Target, an AB hydrolase-1 domain-containing protein from the Microgenomates group: MKKVAFVIPGFGYSPKREEYQAIGGFFRQKGIKPIYVEVKWKYSIISDNVSEFIKLFNHTKADRKYVLGFSFGAMIAYLSAAQEKVDALILCSLSPYFSEDLPDIKDSWKKYVGKKRLKDFEQISNNKLASKINSETYLLFGTKEGSEVKKRVKGTYNSLKNNKHLISLAGVKHNLTDERYLKEVEKIIDQLC

Starting design, a 63-residue minibinder: STEEKRIILLAMIAFAEAYVDRYGDSHGDIELDELRGLVRQADDDDELRPLYKGLLKIIREVI

Here is the predicted structure of the unmutated complex.
């Protein structure tokens, strides 16, 4: 049985970063081949990122396909799992940039992100897409993360039908390099079939 | 050089991150993480310049 896991980094990051390499190591120790997703961040919108990932996902031959994403990478993972059969979905600190979240986002961030990305975010509903996700889903967040991230993570948990798990990381910020974060991710990966 | 400017930007982000960690709100935390990723990937001064401007905006909102 061939098992692969896609590791999708946060916005602007390379999957070669130590935290993603560590997660890949956790998968490898379980006999799951890690695939480090290289996202083309420059001049792209989330729809482009999802489309390119789905091409990679469908081109990859395996009996089991797991997807893990951090922050913006968790958004890519969520949107992809609404379109493709993902055997387990691990959403680390899911970013709050779905259409339902945008009213709460600071004007300075909207200006920084730009009109094209903002319009694309406006087209994606977390609540509407939740019904299309049948994957076993793990949602992680740190208790010291911003209220918008925590609200988004909890909202996603509530919107998913079943086969879902919510993991609160005491004292942890929006920081995948935190040892406490990585220990919990390892624990989840150790439980995958 | 571009690399010298990258090092300076990464240092400024680290400083802002420490400030946000101690006194700031959570929006600054995720924005700084995203900005760091872009600074690491930038190829030249033309790509770094808007990131510097973005960092200044975040700093003004947090400080």
């Amino acid at each position: 049985m061939k098992k692969v896991a896609f590791v999708i980094p946060g916005f602007g990051y390379s999957p070669k970063r130590e935290e993603y390499q560590a997660i890949g190591g956790f998968f490898r120790q379980k006999g799951i081949k890690p695939i480090y997703v290289e996202v083309k961040w420059k001049y792209s919108i989330i729809s482009d990122n999802v489309s390119e990932f789905i091409k990679l996902f469908n081109h990859t031959k395996a009996d089991r396909k797991y997807v893990l994403g951090f922050s913006f990478g968790a958004m890519i993972a969520y949107l992809s799992a609404a379109q493709e059969k993902v055997d387990a979905l691990i959403l680390c600190s899911l970013s709050p940039y779905f259409s339902e979240d945008l009213p709460d986002i600071k004007d300075s961030w909207k200006k920084y992100v730009g009109k094209k990305r903002l319009k694309d975010f406006e087209q994606i509903s977390n609540n509407k897409l939740a019904s299309k996700i049948n994957s076993e889903t793990y949602l992680l967040f740190g208790t010291k993360e911003g209220s918008e991230v925590k609200k988004r993570v909890k909202g996603t948990y509530n919107s998913l039908k079943n086969n879902k798990h919510l993991i609160s990381l005491a004292g942890v910020k929006h920081n995948l390099t935190d040892e406490r974060y990585l220990k919990e991710v390892e624990k989840i990966i150790d439980q995958l079939c | 050089s571009t690399e010298e400017k990258r090092i300076i930007l990464l240092a400024m982000i680290a400083f802002a991150e420490a400030y946000v960690d101690r006194y700031g709100d959570s929006h600054g935390d995720i924005e700084l993480d995203e900005l760091r990723g872009l600074v690491r990937q930038a190829d030249d001064d033309d790509e770094l310049r808007p990131l510097y401007k973005g960092l200044l905006k975040i700093i003004r909102e947090v400080i």

The target site includes aromatic residues (F11, Y13, Y97, W109, Y112), basic ones (R17, K42, K106, K111, K173), H174 and a stretch from K144 to V149. The binder meets it mainly with helix 2. Every complex described here is a computer model, and every binding outcome is predicted from such models, not measured. Each step makes swaps in the reference, the best design so far.

## Step 1

Binder E31 lies against target W109, while binder E34 touches target F11 and hydrogen-bonds to Y97 and W109. What does E31Y/E34V do?

Prediction: Computed binding goes down, and the starting design remains the reference. The variant cannot be placed reliably, so its contacts are unknown. Valine cannot make the side-chain hydrogen bonds of E34, a plausible cost, but either swap could be responsible.

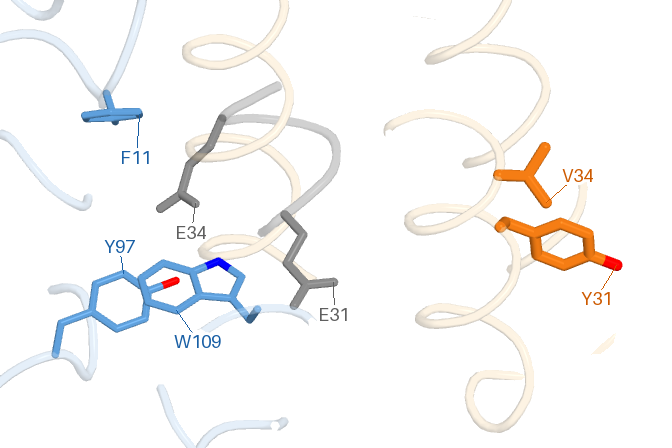
E31Y/E34V laid onto the earlier pose, with old side chains gray, new ones orange, and target F11, Y97 and W109 blue. Only one of the repeated predictions is pictured each time, with dashes for its possible hydrogen bonds; the text goes by what most predictions agree on, which may be fewer bonds.

## Step 2

Binder I30 touches target H174, binder E31 touches target W109, and binder E61 hydrogen-bonds to target S108. How does I30F/E31Y/E61D fare?

Prediction: Predicted affinity increases, making this the reference. F30 contacts target S95, P96, Y97, V149 and H174. Y31 rests on target W109 and hydrogen-bonds to E148 and the K106 backbone, while D61 keeps the bond to target S108. The rings probably fill space that was underused. Since E31Y appears here too, E34V becomes the likelier culprit in step 1.

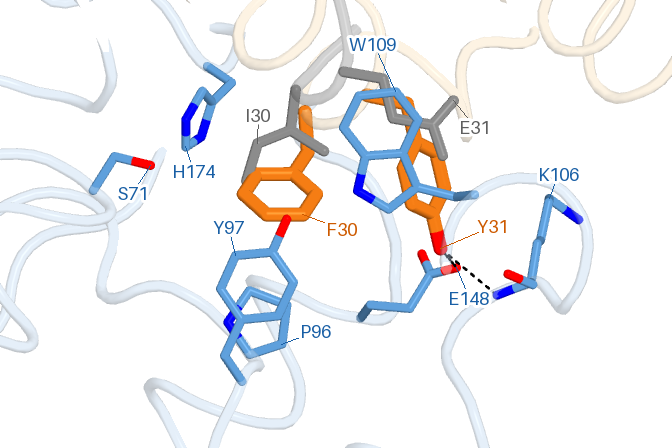
I30F/E31Y among target S71, P96, Y97, K106, W109, E148 and H174.

## Step 3

Binder H27 only grazes target G146, S147 and E148, and the backbone of binder G54 hydrogen-bonds to target Y112. What follows from H27T/G54A?

Prediction: The pair is predicted to be advantageous and is carried forward. T27 makes only faint contacts, while A54 sits against target Y112. Alanine may help by offering the ring a methyl group and steadying helix 3, though its effect is not isolated.

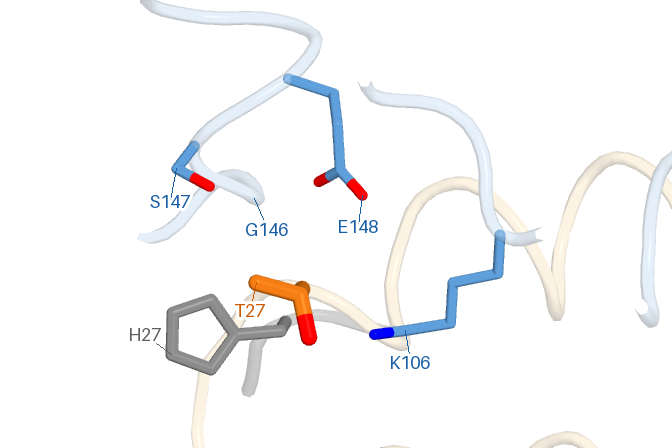
H27T near target K106, G146, S147 and E148.

## Step 4

Binder T27 brushes target K106 and G146 to E148. Binder P50 and K57 lightly touch target Y112 and S108, respectively. What happens with T27E/P50V/K57D?

Prediction: Computed binding goes up, and all three swaps join the reference. E27 hydrogen-bonds to the side chain and backbone of target S147, despite the like charge of E148 nearby. V50 leans on target Y112. D57 forms a salt bridge with target K111 and a hydrogen bond with Y112. Better charge matching and fuller contact around that tyrosine may both contribute.

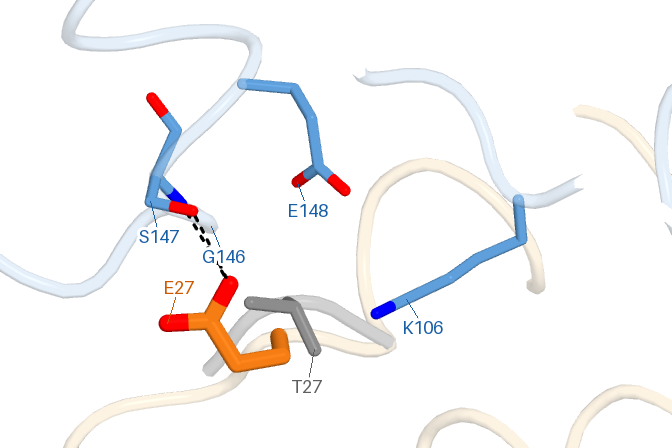
T27E beside target K106, G146, S147 and E148.

## Step 5

Binder E34 hydrogen-bonds to target Y97 and touches W109. Binder V20 has no lasting contact, and K53 skims target Y112. What is the effect of V20L/E34T/K53Q?

Prediction: A predicted loss leaves the reference unchanged. T34 still bonds to target Y97 and touches F11 and W109, while L20 and Q53 add no contacts. Binder D33 trades its hydrogen bond with target Y13 for one with H174. The shorter threonine may make helix 2 settle less favorably.

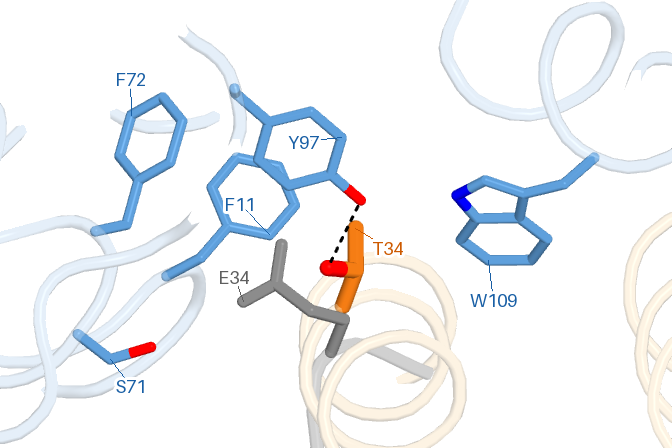
E34T with target F11, S71, F72, Y97 and W109.

## Step 6

Binder L38 rests against target F11 and W109, and binder K53 still skims target Y112. How does L38M/K53Q compare?

Prediction: This is a predicted gain, and both swaps are kept. M38 and Q53 have the same partners as their predecessors, so the contacts do not explain it. Flexible methionine might fit the two aromatic rings more closely than branched leucine.

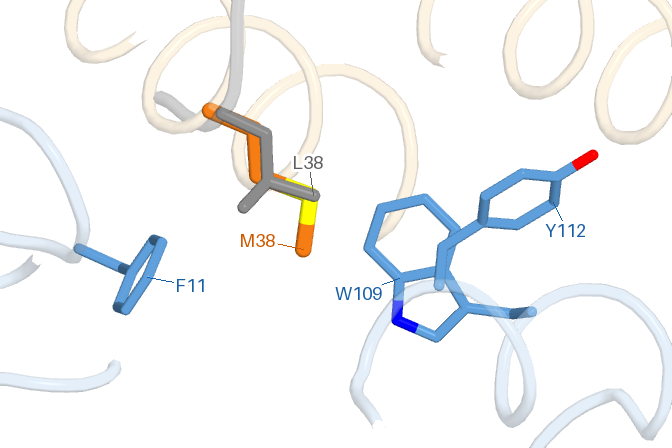
L38M with target F11, W109 and Y112.

## Step 7

Binder S26 shares a backbone hydrogen bond with target G146, and binder E34 bonds to target Y97 and touches W109. Where does S26T/E34V lead?

Prediction: Predicted affinity decreases, so the reference stands. T26 has no stable contact, and V34 keeps target W109 but loses Y97. Either loss could matter. Together with steps 1 and 5, this suggests that short, branched side chains replace E34 poorly.

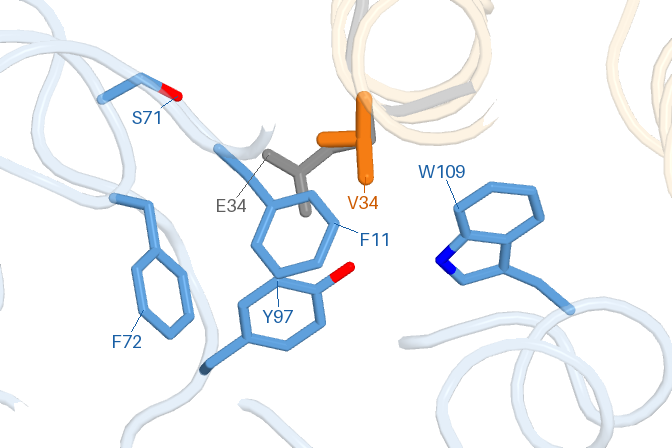
E34V near target F11, S71, F72, Y97 and W109.

## Step 8

Binder L35 touches target W109. Binder Q41 hydrogen-bonds to the target G12 backbone and contacts W41 and K42. What comes of L35V/Q41L?

Prediction: The pair is predicted to be damaging and is dropped. V35 still reaches target W109. L41 gains target F11 but gives up K42 and the G12 bond, and binder F30 loses target S95. The smaller valine may cover the tryptophan less well, although the two swaps cannot be separated here.

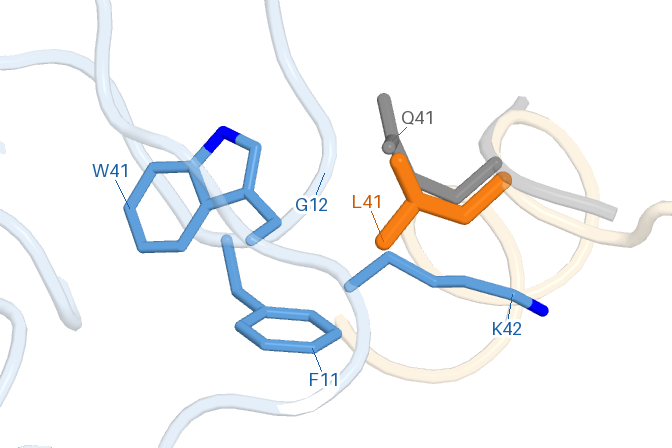
Q41L with target F11, G12, W41 and K42.

## Step 9

Binder R40 lies on target Y13, close to the similarly charged R17. Binder Q41 bonds to target G12 and touches W41 and K42. What does R40N/Q41E do?

Prediction: Computed binding is about the same, and the reference is retained. N40 hydrogen-bonds to the target G12 backbone, while E41 touches target G12 and W41 without that bond. Relief of charge repulsion may offset the contacts given up.

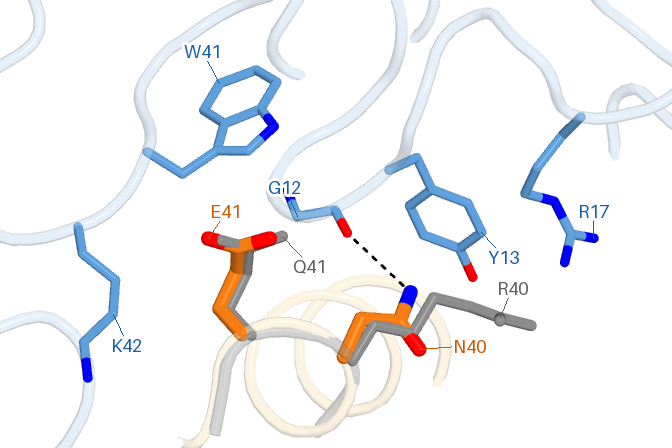
R40N/Q41E among target G12, Y13, R17, W41 and K42.

## Step 10

Binder R40 still sits by target Y13 and R17, and D43, in a binder loop, forms a salt bridge with target K42. How does R40Y/D43E fare?

Prediction: Computed binding goes up, giving a new reference. Y40 lies against target Y13 and R17 and hydrogen-bonds to the latter. E43 keeps the salt bridge and adds close contact with target K42. Replacing a repelling charge with a bonding partner probably helps, as may the longer reach of glutamate.

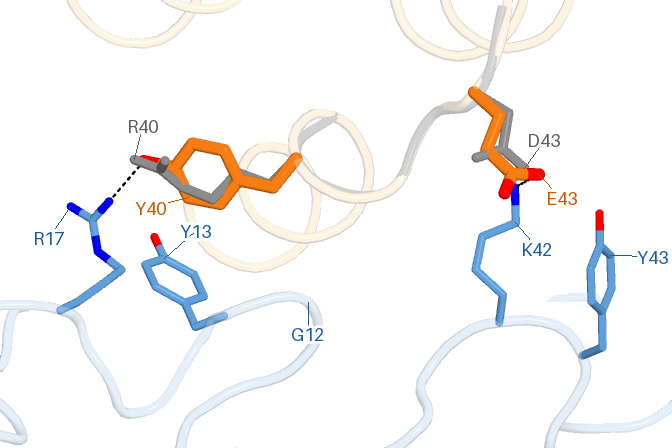
R40Y/D43E with target G12, Y13, R17, K42 and Y43.

## Step 11

Binder F30 nestles among target S95, P96, Y97, V149 and H174, and binder V50 touches target Y112. What follows from F30N/V50L?

Prediction: The result is a predicted loss, and neither swap is kept. N30 hydrogen-bonds to target Y97 and retains V149 and H174, but loses S95 and P96. L50 no longer holds target Y112. A new hydrogen bond apparently cannot repay the nonpolar contact lost at the two positions.

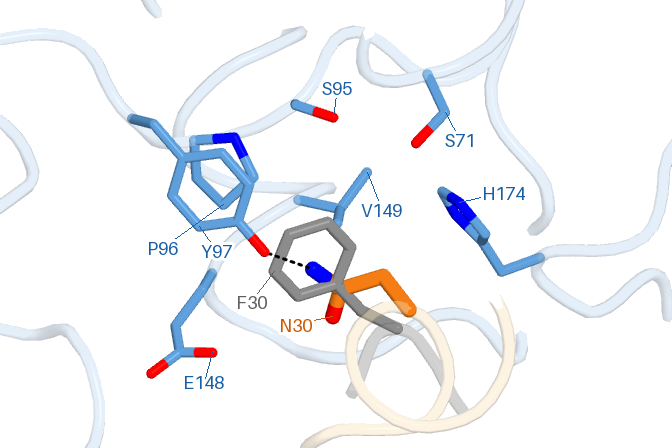
F30N among target S71, S95, P96, Y97, E148, V149 and H174.

## Step 12

Neither binder D44, in the loop, nor Y52, in helix 3, makes lasting contact with the target. What happens with D44T/Y52R?

Prediction: The pair is predicted to be tolerated, with no clear change, and the reference stays. T44 and R52 also lack steady partners, which probably explains the indifference.

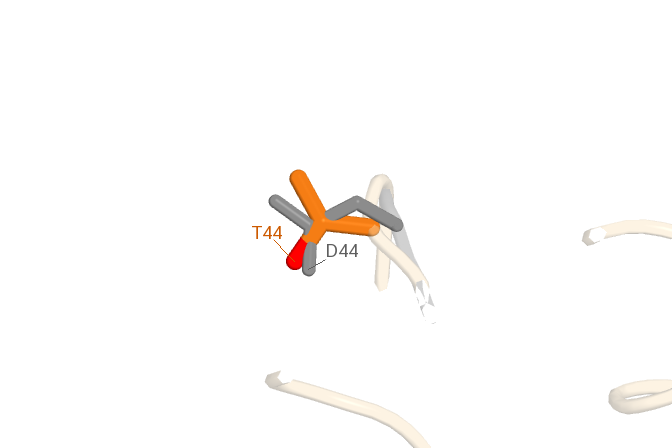
D44T, with no target residue near enough to draw.

## Step 13

Binder S26 hydrogen-bonds to the target backbone at K144 and G146, binder E27 bonds to target S147, and binder V50 touches target Y112. What is the effect of S26V/E27L/V50A?

Prediction: Predicted affinity decreases, and the reference holds. V26 and L27 have no stable contacts, and A50 hardly reaches target Y112. The target stretch around G146 seems to prefer polar partners, and alanine may be too small at binder position 50.

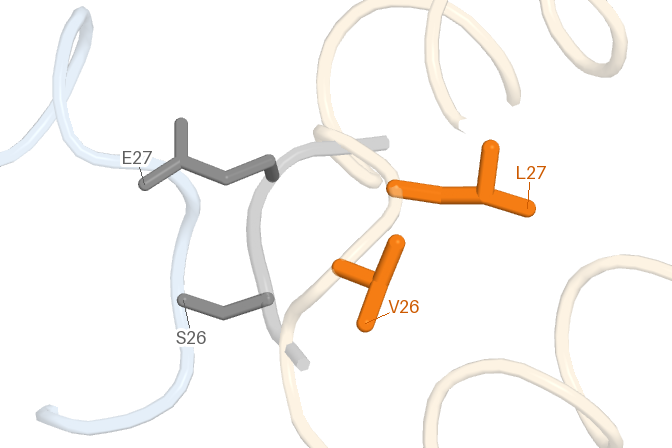
S26V/E27L with the old binder laid onto the new pose and no target residue near enough to draw.

## Step 14

Binder V20 grazes target K173, and binder L35 rests on target W109. How does V20L/L35F compare?

Prediction: Computed binding goes down, so both swaps are discarded. L20 has no steady partner, F35 still touches target W109, and binder D57 loses its salt bridge to target K111. The bulkier ring may disturb neighboring contacts, but V20L also featured in the predicted loss of step 5.

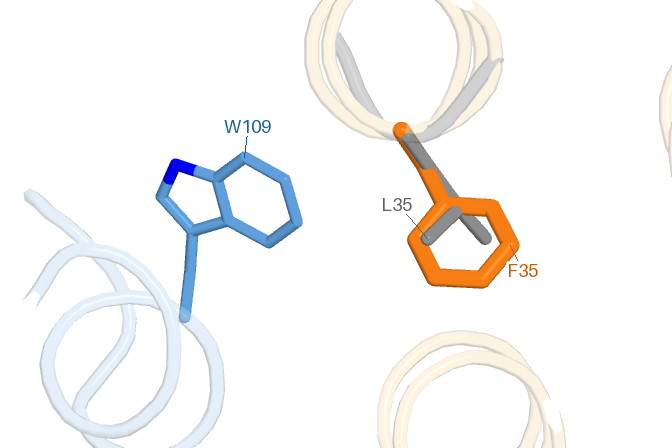
L35F beside target W109.

## Step 15

Binder Q41 bonds to target G12 and touches W41 and K42. Binder Q53 skims target Y112, and binder V62 contacts target K106. What comes of Q41I/Q53E/V62I?

Prediction: Predicted affinity is essentially unchanged, and the reference is kept. I41 touches target F11, G12, W41 and K42 without a hydrogen bond. I62 loses target K106 as binder D61 picks it up, and binder E43 loses its salt bridge. These changes may balance. As in step 9, the Q41 hydrogen bond looks dispensable, which casts suspicion on L35V in step 8.

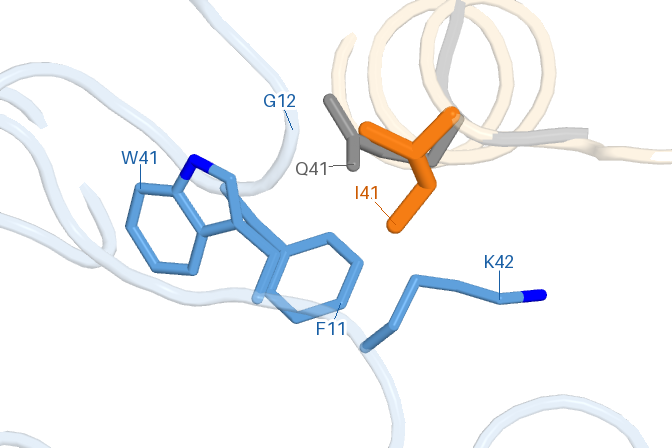
Q41I with target F11, G12, W41 and K42.

## Step 16

Binder R36 lies against target Y13 and hydrogen-bonds to it, while binder V62 touches target K106. Where does R36H/V62L lead?

Prediction: Computed binding goes down sharply, and the reference stands. H36 keeps both interactions with target Y13, while L62 loses target K106. Binder D33 no longer lies against target Y13, and binder D29 comes near the like-charged target E145. Losing the position 62 contact was tolerated in step 15, so R36H may be the larger problem, but the contacts do not explain the size of the drop.

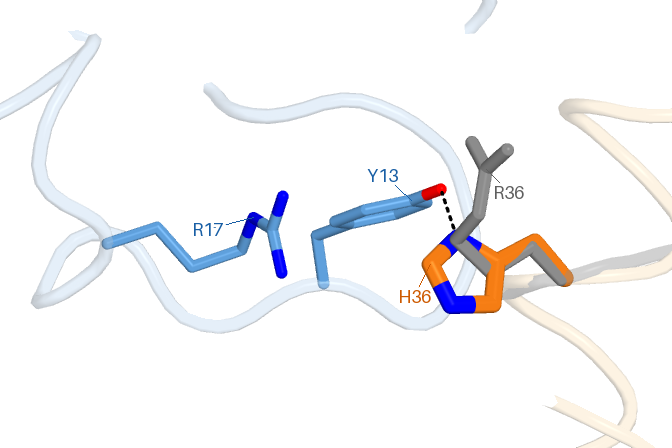
R36H beside target Y13 and R17.

## Step 17

Binder L35 touches target W109, and binder E43 lies along target K42 in a salt bridge. What does L35M/E43L do?

Prediction: The pair is predicted to be severely damaging and is not adopted. No reliable pose emerges, so new contacts cannot be assigned. Leucine cannot pair with the lysine's charge, yet that bridge also vanished in step 15 without a net cost. A nonpolar residue beside the lysine, a changed fit at binder position 35, or both may be responsible.

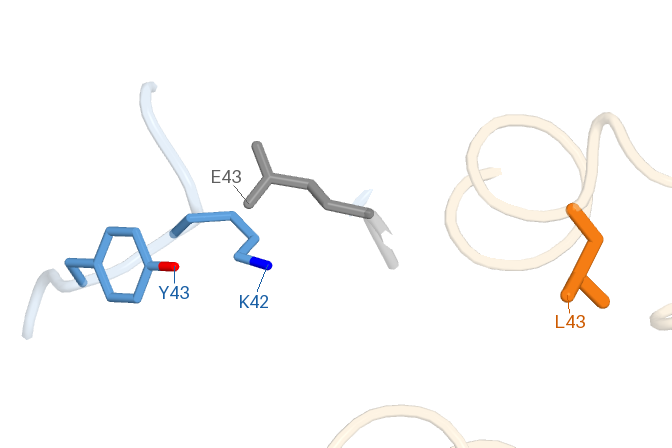
E43L laid onto the earlier pose, near target K42 and Y43.

## What the predictions favor

The best design is the reference from step 10: STEEKRIILLAMIAFAEAYVDRYGDSEGDFYLDELRGMVYQAEDDDELRVLYQALLDIIRDVI

It carries H27E/I30F/E31Y/L38M/R40Y/D43E/P50V/K53Q/G54A/K57D/E61D. Its computed binding is far better than that of the start, and its interface is modelled with confidence.

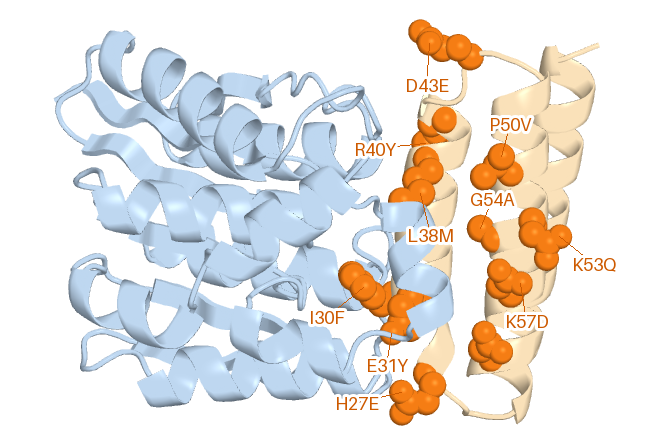
The final complex, with the target pale blue, the binder pale orange and side chains that differ from the start as orange spheres.

Because the swaps come in groups, preferences at single positions are inferences. The predictions favor an aromatic and nonpolar center on binder helix 2: phenylalanine at 30 against target P96, Y97 and V149, tyrosine at 31 between target K106, W109 and E148, leucine at 35 on target W109, and methionine at 38 on target F11 and W109. On helix 3, valine at 50 and alanine at 54 suit target Y112.

Around this center, they favor matched polar groups. Binder S26 and E27 bond to the target stretch from K144 to S147, binder E34 to target Y97, binder D33 and R36 to target Y13, and binder Y40 to target R17. Acidic side chains at binder positions 21, 43, 47 and 57 meet the target's lysines.

Binder positions 41, 44, 52 and 53 appear more permissive. The predictions disfavor designs with short, branched residues at 34, a small polar residue at 30, or nonpolar residues at 26 and 27, as well as those replacing L35 or V50. The largest predicted losses accompany R36H/V62L and L35M/E43L.